# Shaping a minibinder against a Leptonema lipoprotein

The target is a putative lipoprotein from Leptonema, or possibly one domain of it. The binding site is largely helical and mixes hydrophobic, polar and charged side chains.

Target sequence: MARILVLAILTLLFTACHDPVEQKCLKICDKVVQCAASDQGAELQTRVRISCMDGCTIHQADILECYNENMECETLGKCMFNAIMSQY

Starting binder, an 89-residue minibinder: QEQEQKIQQKLEELAEEINKLQKKAEEMKKKGGGDEKEKKEIKKMIKENKEKLRKLKEEIEQVGDKKVAEESWKKLLILFILLLDIILQ

Computed backbone of the complex, before any changes:
Amino acid sequence: MARILVLAILTLLFTACHDPVEQKCLKICDKVVQCAASDQGAELQTRVRISCMDGCTIHQADILECYNENMECETLGKCMFNAIMSQY
Amino acid sequence: QEQEQKIQQKLEELAEEINKLQKKAEEMKKKGGGDEKEKKEIKKMIKENKEKLRKLKEEIEQVGDKKVAEESWKKLLILFILLLDIILQ
Repeated sequence: MARILVLAILTLLFTACHDPVEQKCLKICDKVVQCAASDQGAELQTRVRISCMDGCTIHQADILECYNENMECETLGKCMFNAIMSQY
Repeated sequence: QEQEQKIQQKLEELAEEINKLQKKAEEMKKKGGGDEKEKKEIKKMIKENKEKLRKLKEEIEQVGDKKVAEESWKKLLILFILLLDIILQ
């Protein structure tokens, strides 16, 4: 009983400790692909998503200063550009 | 109308330049990395494309037609993300 309960609690803790940076970047990059590449082929959409995830995981704090899940695509583009490109 | 055509032409030209840069970066990686001259050339191309993106962003911000601005931002965002992929390699 006690050992099974401990394993269940540890399993829940591992799932609850999932990287919150990755979770937010997944949502941000889904919107980026939807905004910019929804009319593109699957290969380009996948490349855009992967590249977005790489940039977002590095620059999430800056992106979140302007990001809003309800923002229009033009505003999202400005947010992403200003948050990331100024650093390079 | 002329503004829209000018912006679309610049977007297409920049897309071609970024595609060339991507191919060059891939070729350098396939031969086990480049020498110092090849690395300098790629860094120069990145800086040039970054500046062209920045200038085009400013031109798009001045577009009065909302539909043209939105379509142009979509294309600019793709190019920005593709250049970012090259930078982060």

Every structure and outcome here is computed, with nothing measured in a laboratory. Each step alters the running best, initially the starting binder, and its changes carry forward only if the variant becomes the new running best.

## Step 1

Do histidine in place of Phe80, glutamate in place of Asp85 and aspartate in place of Ile87 push the binder's predicted affinity up or down?

Result: Far down. The binder can no longer be placed reliably on the target. Its Phe80 originally sits among target Met80, Phe81, Ile84 and Met85, Asp85 hydrogen-bonds to target Ser51, and Ile87 meets target Tyr88. Making two hydrophobic contact residues polar probably hurts, though the changes cannot be separated.

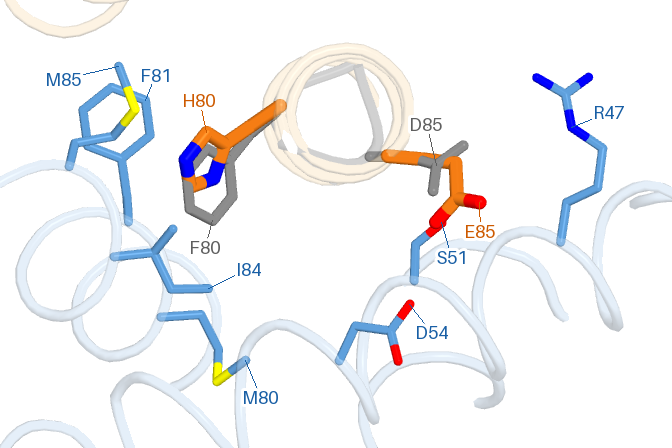
Histidine for Phe80 and glutamate for Asp85 near target Ser51, Met80 and Phe81, with old side chains gray, new ones orange and target residues blue. Only one of the repeated predictions is pictured each time, with dashes for its possible hydrogen bonds; the text goes by what most predictions agree on, which may be fewer bonds.

## Step 2

How would alanine in place of Leu88 alter the binder's modelled engagement with the target?

Result: It weakens engagement greatly. Leucine, near the end of helix 3, reaches target Asp54 and Ile58, while alanine reaches only Asp54. The lost hydrophobic contact with Ile58 is a likely cause.

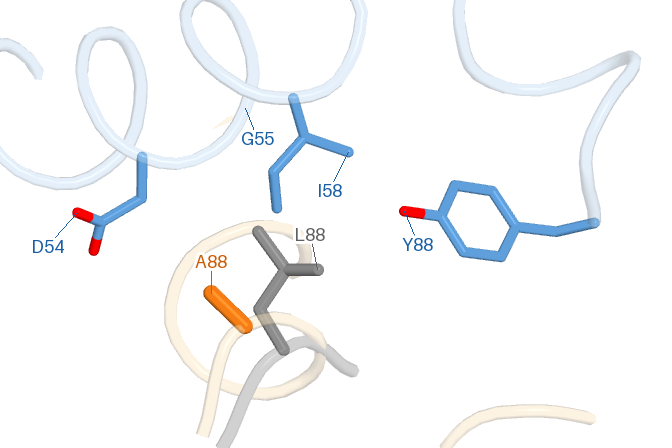
Alanine for Leu88, with target Asp54 and Ile58.

## Step 3

Would you classify tyrosine in place of Glu61 as affinity-enhancing, affinity-reducing or neutral in the prediction?

Result: Strongly affinity-reducing. On helix 2, tyrosine rests against target Lys78, which glutamate only grazes, and binder Lys57 gains a hydrogen bond to target Asn82. Binder Lys74 leaves target Ala36, but the contacts do not readily explain so large a fall.

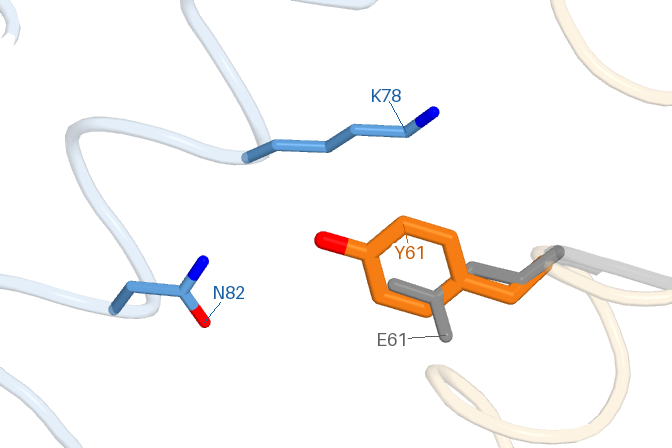
Tyrosine for Glu61, with target Lys78 and Asn82.

## Step 4

Is predicted binding enhanced by tyrosine in place of Glu70, glutamine in place of Leu77 and isoleucine in place of Phe80?

Result: No, greatly diminished. Binder position 70 stays peripheral, glutamine keeps target Ala36 but loses Gly77, and isoleucine keeps target Phe81 and Met85 but loses Met80 and Ile84. Thinner hydrophobic packing may outweigh a new salt bridge from binder Lys74 to target Asp39.

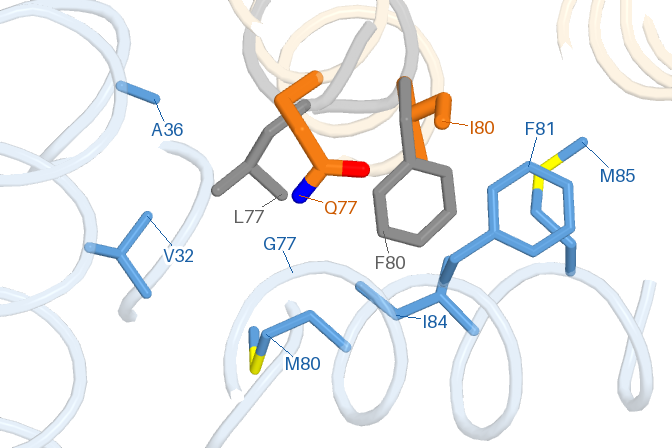
Isoleucine for Phe80 and glutamine for Leu77, with target Ala36, Gly77, Met80 and Ile84.

## Step 5

Does arginine in place of Lys66 weaken or strengthen the computed association?

Result: It does neither. Lysine skims target Glu72, while arginine forms a salt bridge with target Glu74, perhaps too exposed to water to add much. Binder Lys74 again leaves target Ala36, so that loss alone seems tolerable.

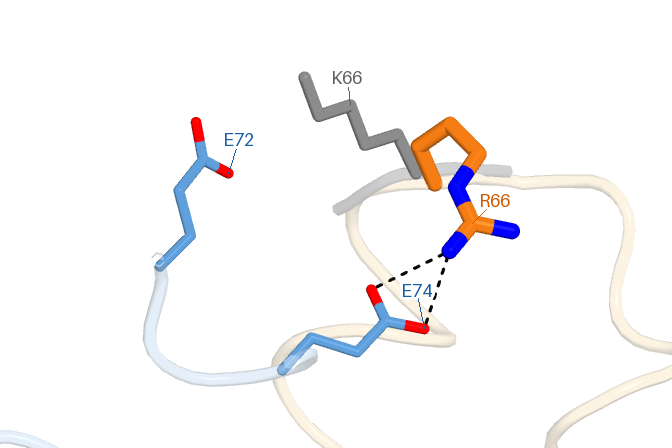
Arginine for Lys66, with target Glu72 and Glu74.

## Step 6

Which way does predicted affinity move with alanine in place of Leu77, lysine in place of Phe80 and tryptophan in place of Ile87?

Result: Sharply down, and no dependable bound structure emerges. The original residues cover target Ala36 and Gly77, the patch around target Phe81, and target Tyr88, respectively. Lysine would bring a charge into that oily patch, a plausible but unisolated cause.

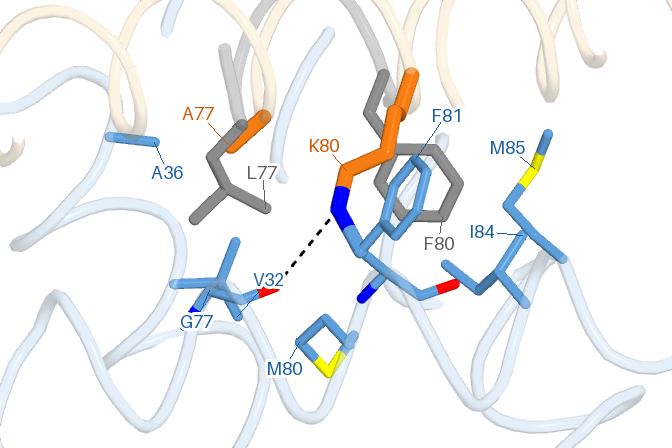
Lysine for Phe80 and alanine for Leu77, with target Ala36, Gly77, Met80 and Phe81.

## Step 7

What does leucine in place of Phe80 do to modelled engagement?

Result: It strengthens engagement, and this becomes the running best. Leucine keeps the contacts with target Met80, Phe81, Ile84 and Met85. Binder Arg54, Leu76 and Leu77 now also reach target Met85, Phe81 and Met80, respectively. A smaller hydrophobic side chain may let its neighbors settle closer.

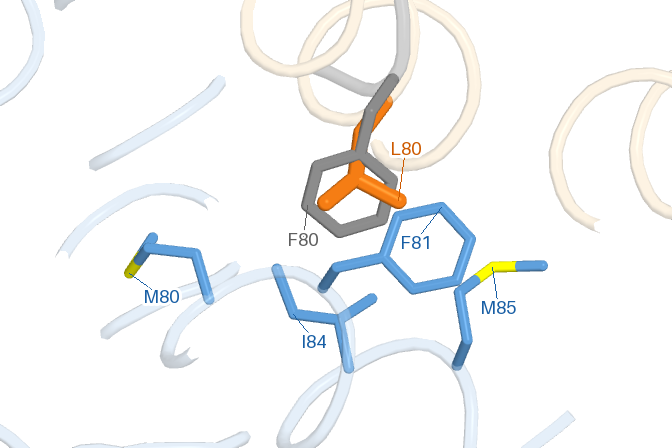
Leucine for Phe80, with target Met80, Phe81, Ile84 and Met85.

## Step 8

Is isoleucine in place of Leu53 expected to be affinity-enhancing, affinity-reducing or neutral?

Result: Affinity-reducing. Both side chains meet target Phe81 from helix 2, but contacts along helix 3 shift. Binder Trp73, Leu76 and Leu77 lose target Glu74, Phe81 and Val32, respectively, while binder Ile78 gains target Leu44 and Val48. Isoleucine's branch near the backbone may disturb the fit between the helices.

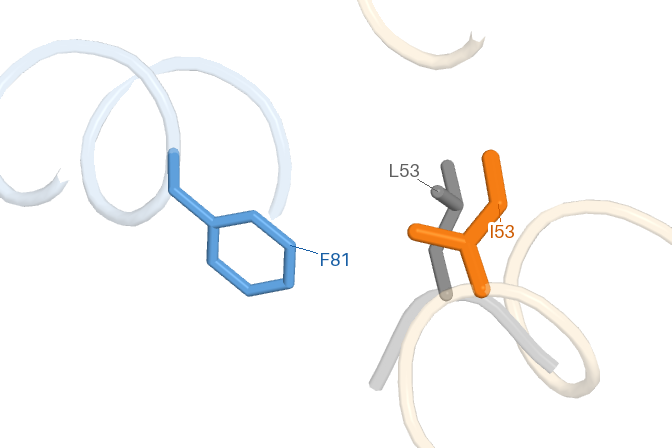
Isoleucine for Leu53, with target Phe81.

## Step 9

Does valine in place of Leu82 enhance predicted binding?

Result: No, it diminishes it. Leucine lies against target Arg47, whereas valine makes no lasting contact with the target. It is probably too short, and it also suits a helix less well.

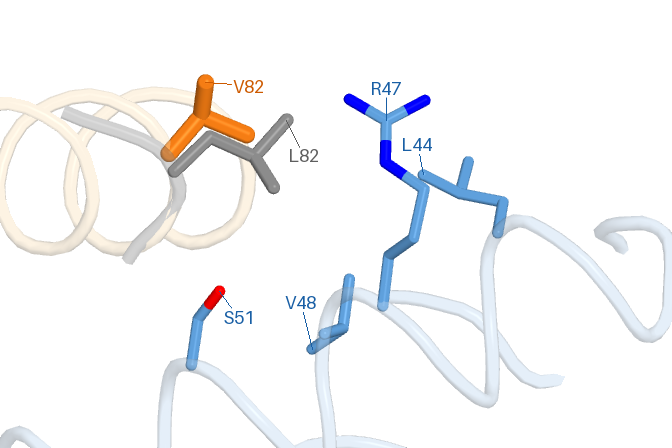
Valine for Leu82, with target Leu44 and Arg47.

## Step 10

Do arginine in place of Lys50, leucine in place of Lys74 and glutamate in place of Ile78 weaken or strengthen the computed association?

Result: They weaken it greatly. Arginine stays against target Met85 and Tyr88 but lacks lysine's hydrogen bond to the Tyr88 backbone. Leucine trades target Ala36 for Cys73. Isoleucine's packing with target Ala36 and Ala37 gives way to a glutamate hovering near nonpolar residues. Any of these could contribute.

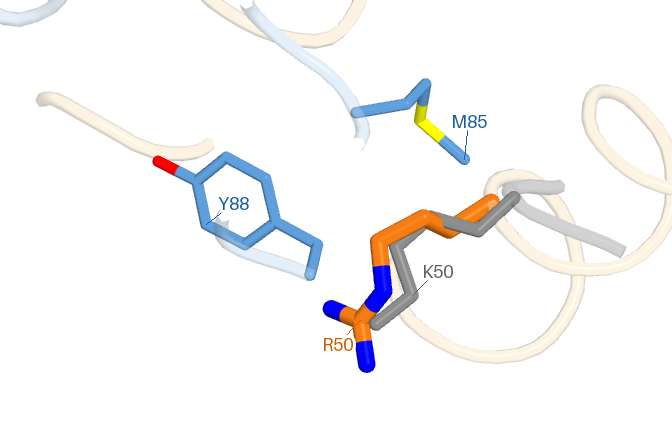
Arginine for Lys50, with target Met85 and Tyr88.

## Step 11

Would you expect affinity to go up or down with proline in place of Leu53, leucine in place of Ala69 and glutamate in place of Ile87?

Result: Far down in the prediction. Proline nearly loses target Phe81 and may distort helix 2, while binder position 69 still only brushes target Glu74. Glutamate swaps packing against target Tyr88 for a hydrogen bond. Binder Leu77 also loses target Val32, Ala36 and Gly77, suggesting wider disruption.

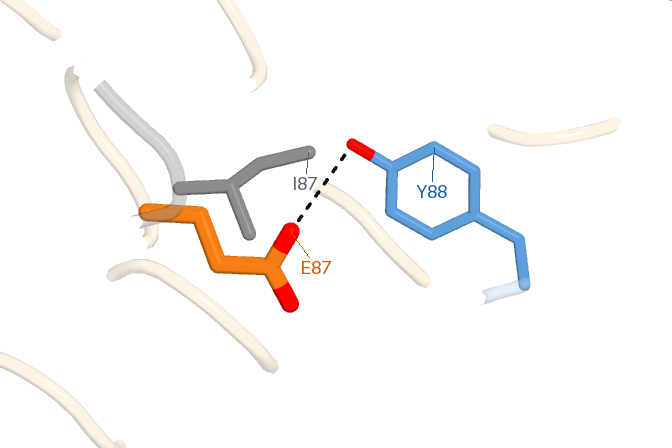
Glutamate for Ile87, with target Tyr88.

## Step 12

How would phenylalanine in place of Ile81 affect modelled engagement?

Result: It strengthens engagement, giving a new running best. Isoleucine contacts target Val48, Ser51 and Cys52. Phenylalanine keeps these, extends to target Val32, Met80 and Ile84, and adds a backbone hydrogen bond with Ser51. The ring appears to fill a hydrophobic pocket more fully, even as binder Leu77 and Leu80 give up target Met80.

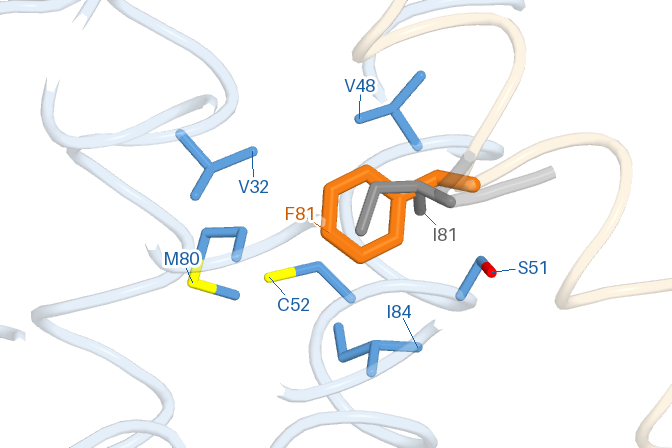
Phenylalanine for Ile81, with target Val32, Val48, Ser51, Cys52, Met80 and Ile84.

## Step 13

How would you classify the predicted effect of methionine in place of Glu70: affinity-enhancing, affinity-reducing or neutral?

Result: Neutral. Glutamate only skims target Glu74, and methionine finds no stable partner, so there seems little to gain or lose in this exchange.

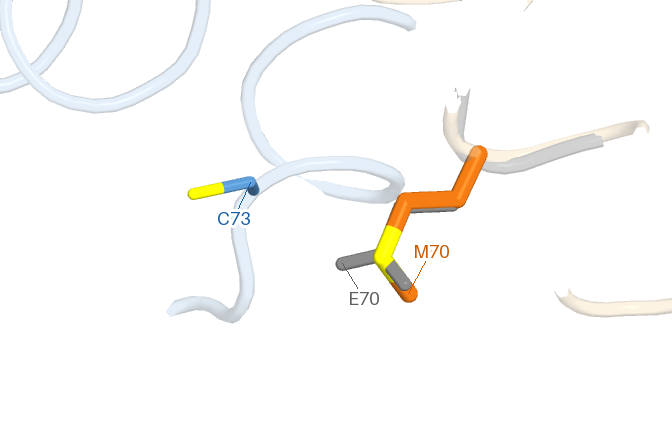
Methionine for Glu70, with target Cys73.

## Step 14

Is computed binding enhanced by arginine in place of Glu70, tyrosine in place of Lys74 and histidine in place of Ile87?

Result: No, greatly diminished. Arginine hydrogen-bonds to the target backbone at Cys35, and tyrosine, keeping target Ala36, does so at Cys73 and Gly77. However, histidine loses target Tyr88, binder Lys50 loses its hydrogen bond there, and binder Trp73 leaves target Glu74 and Gly77. The new bonds may come at the expense of the existing fit.

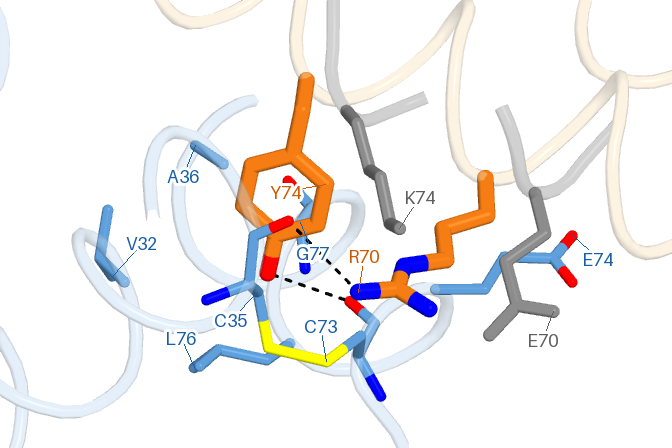
Tyrosine for Lys74 and arginine for Glu70, with target Cys35, Ala36, Cys73 and Gly77.

## Step 15

Is the modelled association weakened or strengthened by histidine in place of Arg54, arginine in place of Ala69 and glutamate in place of Asp85?

Result: Strengthened, and all three changes enter the running best. Histidine settles against target Phe81 and Met85, where arginine only grazes Phe81. Arg69 forms a salt bridge with target Glu74, which alanine hardly reaches. Glu85 keeps the backbone hydrogen bond with target Ser51 and adds a salt bridge to target Arg47. No single change can take the credit, but glutamate's presence here suggests it is not the main problem in step 1.

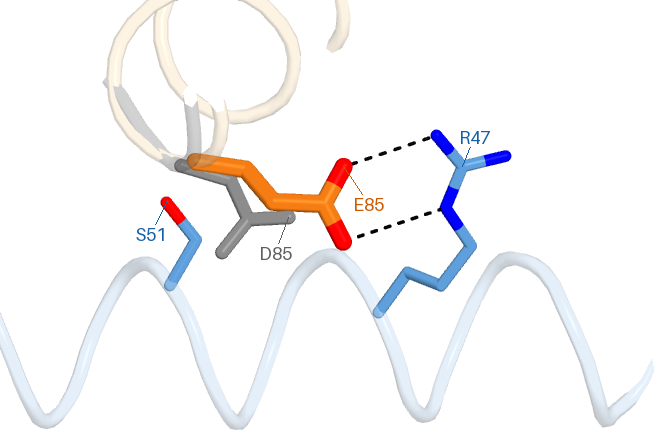
Glutamate for Asp85, with target Arg47 and Ser51.

## Step 16

Does leucine in place of Trp73 push predicted affinity up or down?

Result: Neither direction, it seems, so tryptophan stays. It spans target Glu74, Gly77, Lys78 and Phe81, while leucine retains only Glu74. A new hydrogen bond from binder Lys57 to target Asn82 might compensate, or the broad contact may simply be worth little.

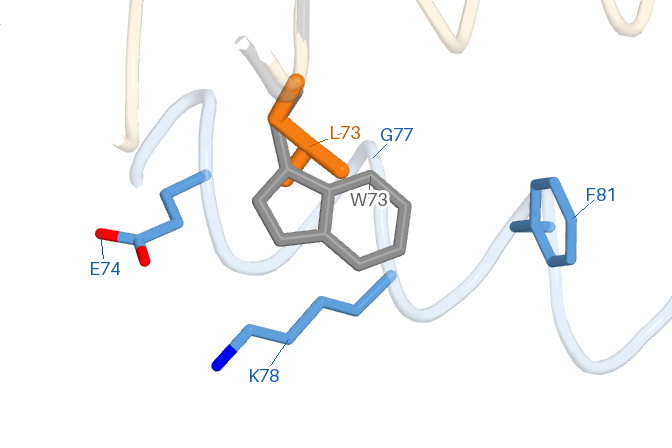
Leucine for Trp73, with target Glu74, Gly77, Lys78 and Phe81.

## Step 17

What would methionine in place of Leu80 do to computed engagement?

Result: It leaves engagement about unchanged, so leucine stays. Methionine keeps target Phe81 and Met85 and adds Met80, while binder Leu77 loses target Val32 and binder Glu85 loses its bond with target Ser51. Both flexible hydrophobic side chains seem to fit.

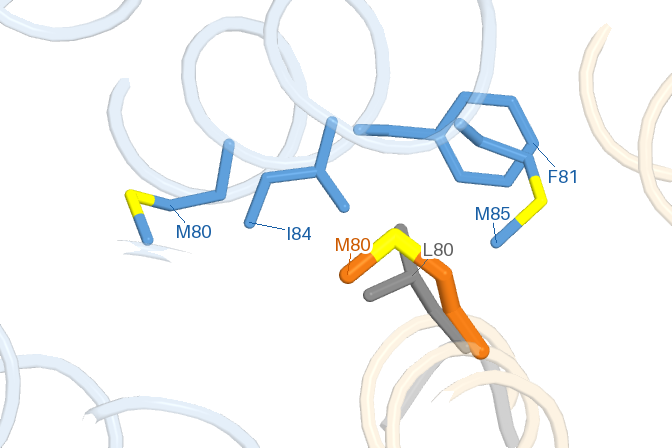
Methionine for Leu80, with target Met80, Phe81, Ile84 and Met85.

## What this target wants

The best design comes from step 15 and carries His54, Arg69, Leu80, Phe81 and Glu85. It is predicted to bind far better than the start, with a confidently modelled interface.

Final sequence: QEQEQKIQQKLEELAEEINKLQKKAEEMKKKGGGDEKEKKEIKKMIKENKEKLHKLKEEIEQVGDKKVREESWKKLLILLFLLLEIILQ

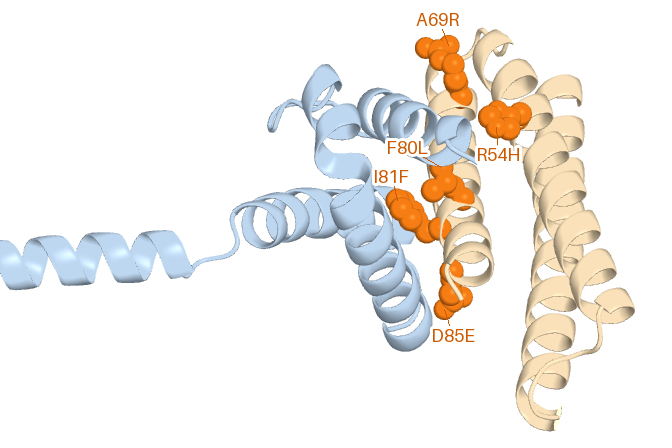
The final complex, with the target pale blue, the binder pale orange and side chains that differ from the start as orange spheres.

The predictions favor a hydrophobic face on binder helix 3: phenylalanine at 81 for the pocket around target Val48 and Met80, and leucine or methionine at 80 beside target Phe81 and Met85. They also prefer leucine at binder positions 53, 82 and 88, against target Phe81, Arg47 and Ile58, respectively.

Around that core, they favor His54, Arg69 and Glu85 as a set, the latter two pairing with opposite charges on target Glu74 and Arg47. Binder Lys50, Lys74, Leu77, Ile78 and Ile87 look worth keeping, though each is replaced only alongside other changes. Arginine at binder position 66, methionine at 70 and leucine at 73 are tolerated without gain.

The predictions argue against shortening binder Leu82 or Leu88, against isoleucine at 53 and tyrosine at 61, and probably against proline in helix 2 or polar side chains in the hydrophobic face. An added hydrogen bond or salt bridge does not by itself ensure better predicted binding.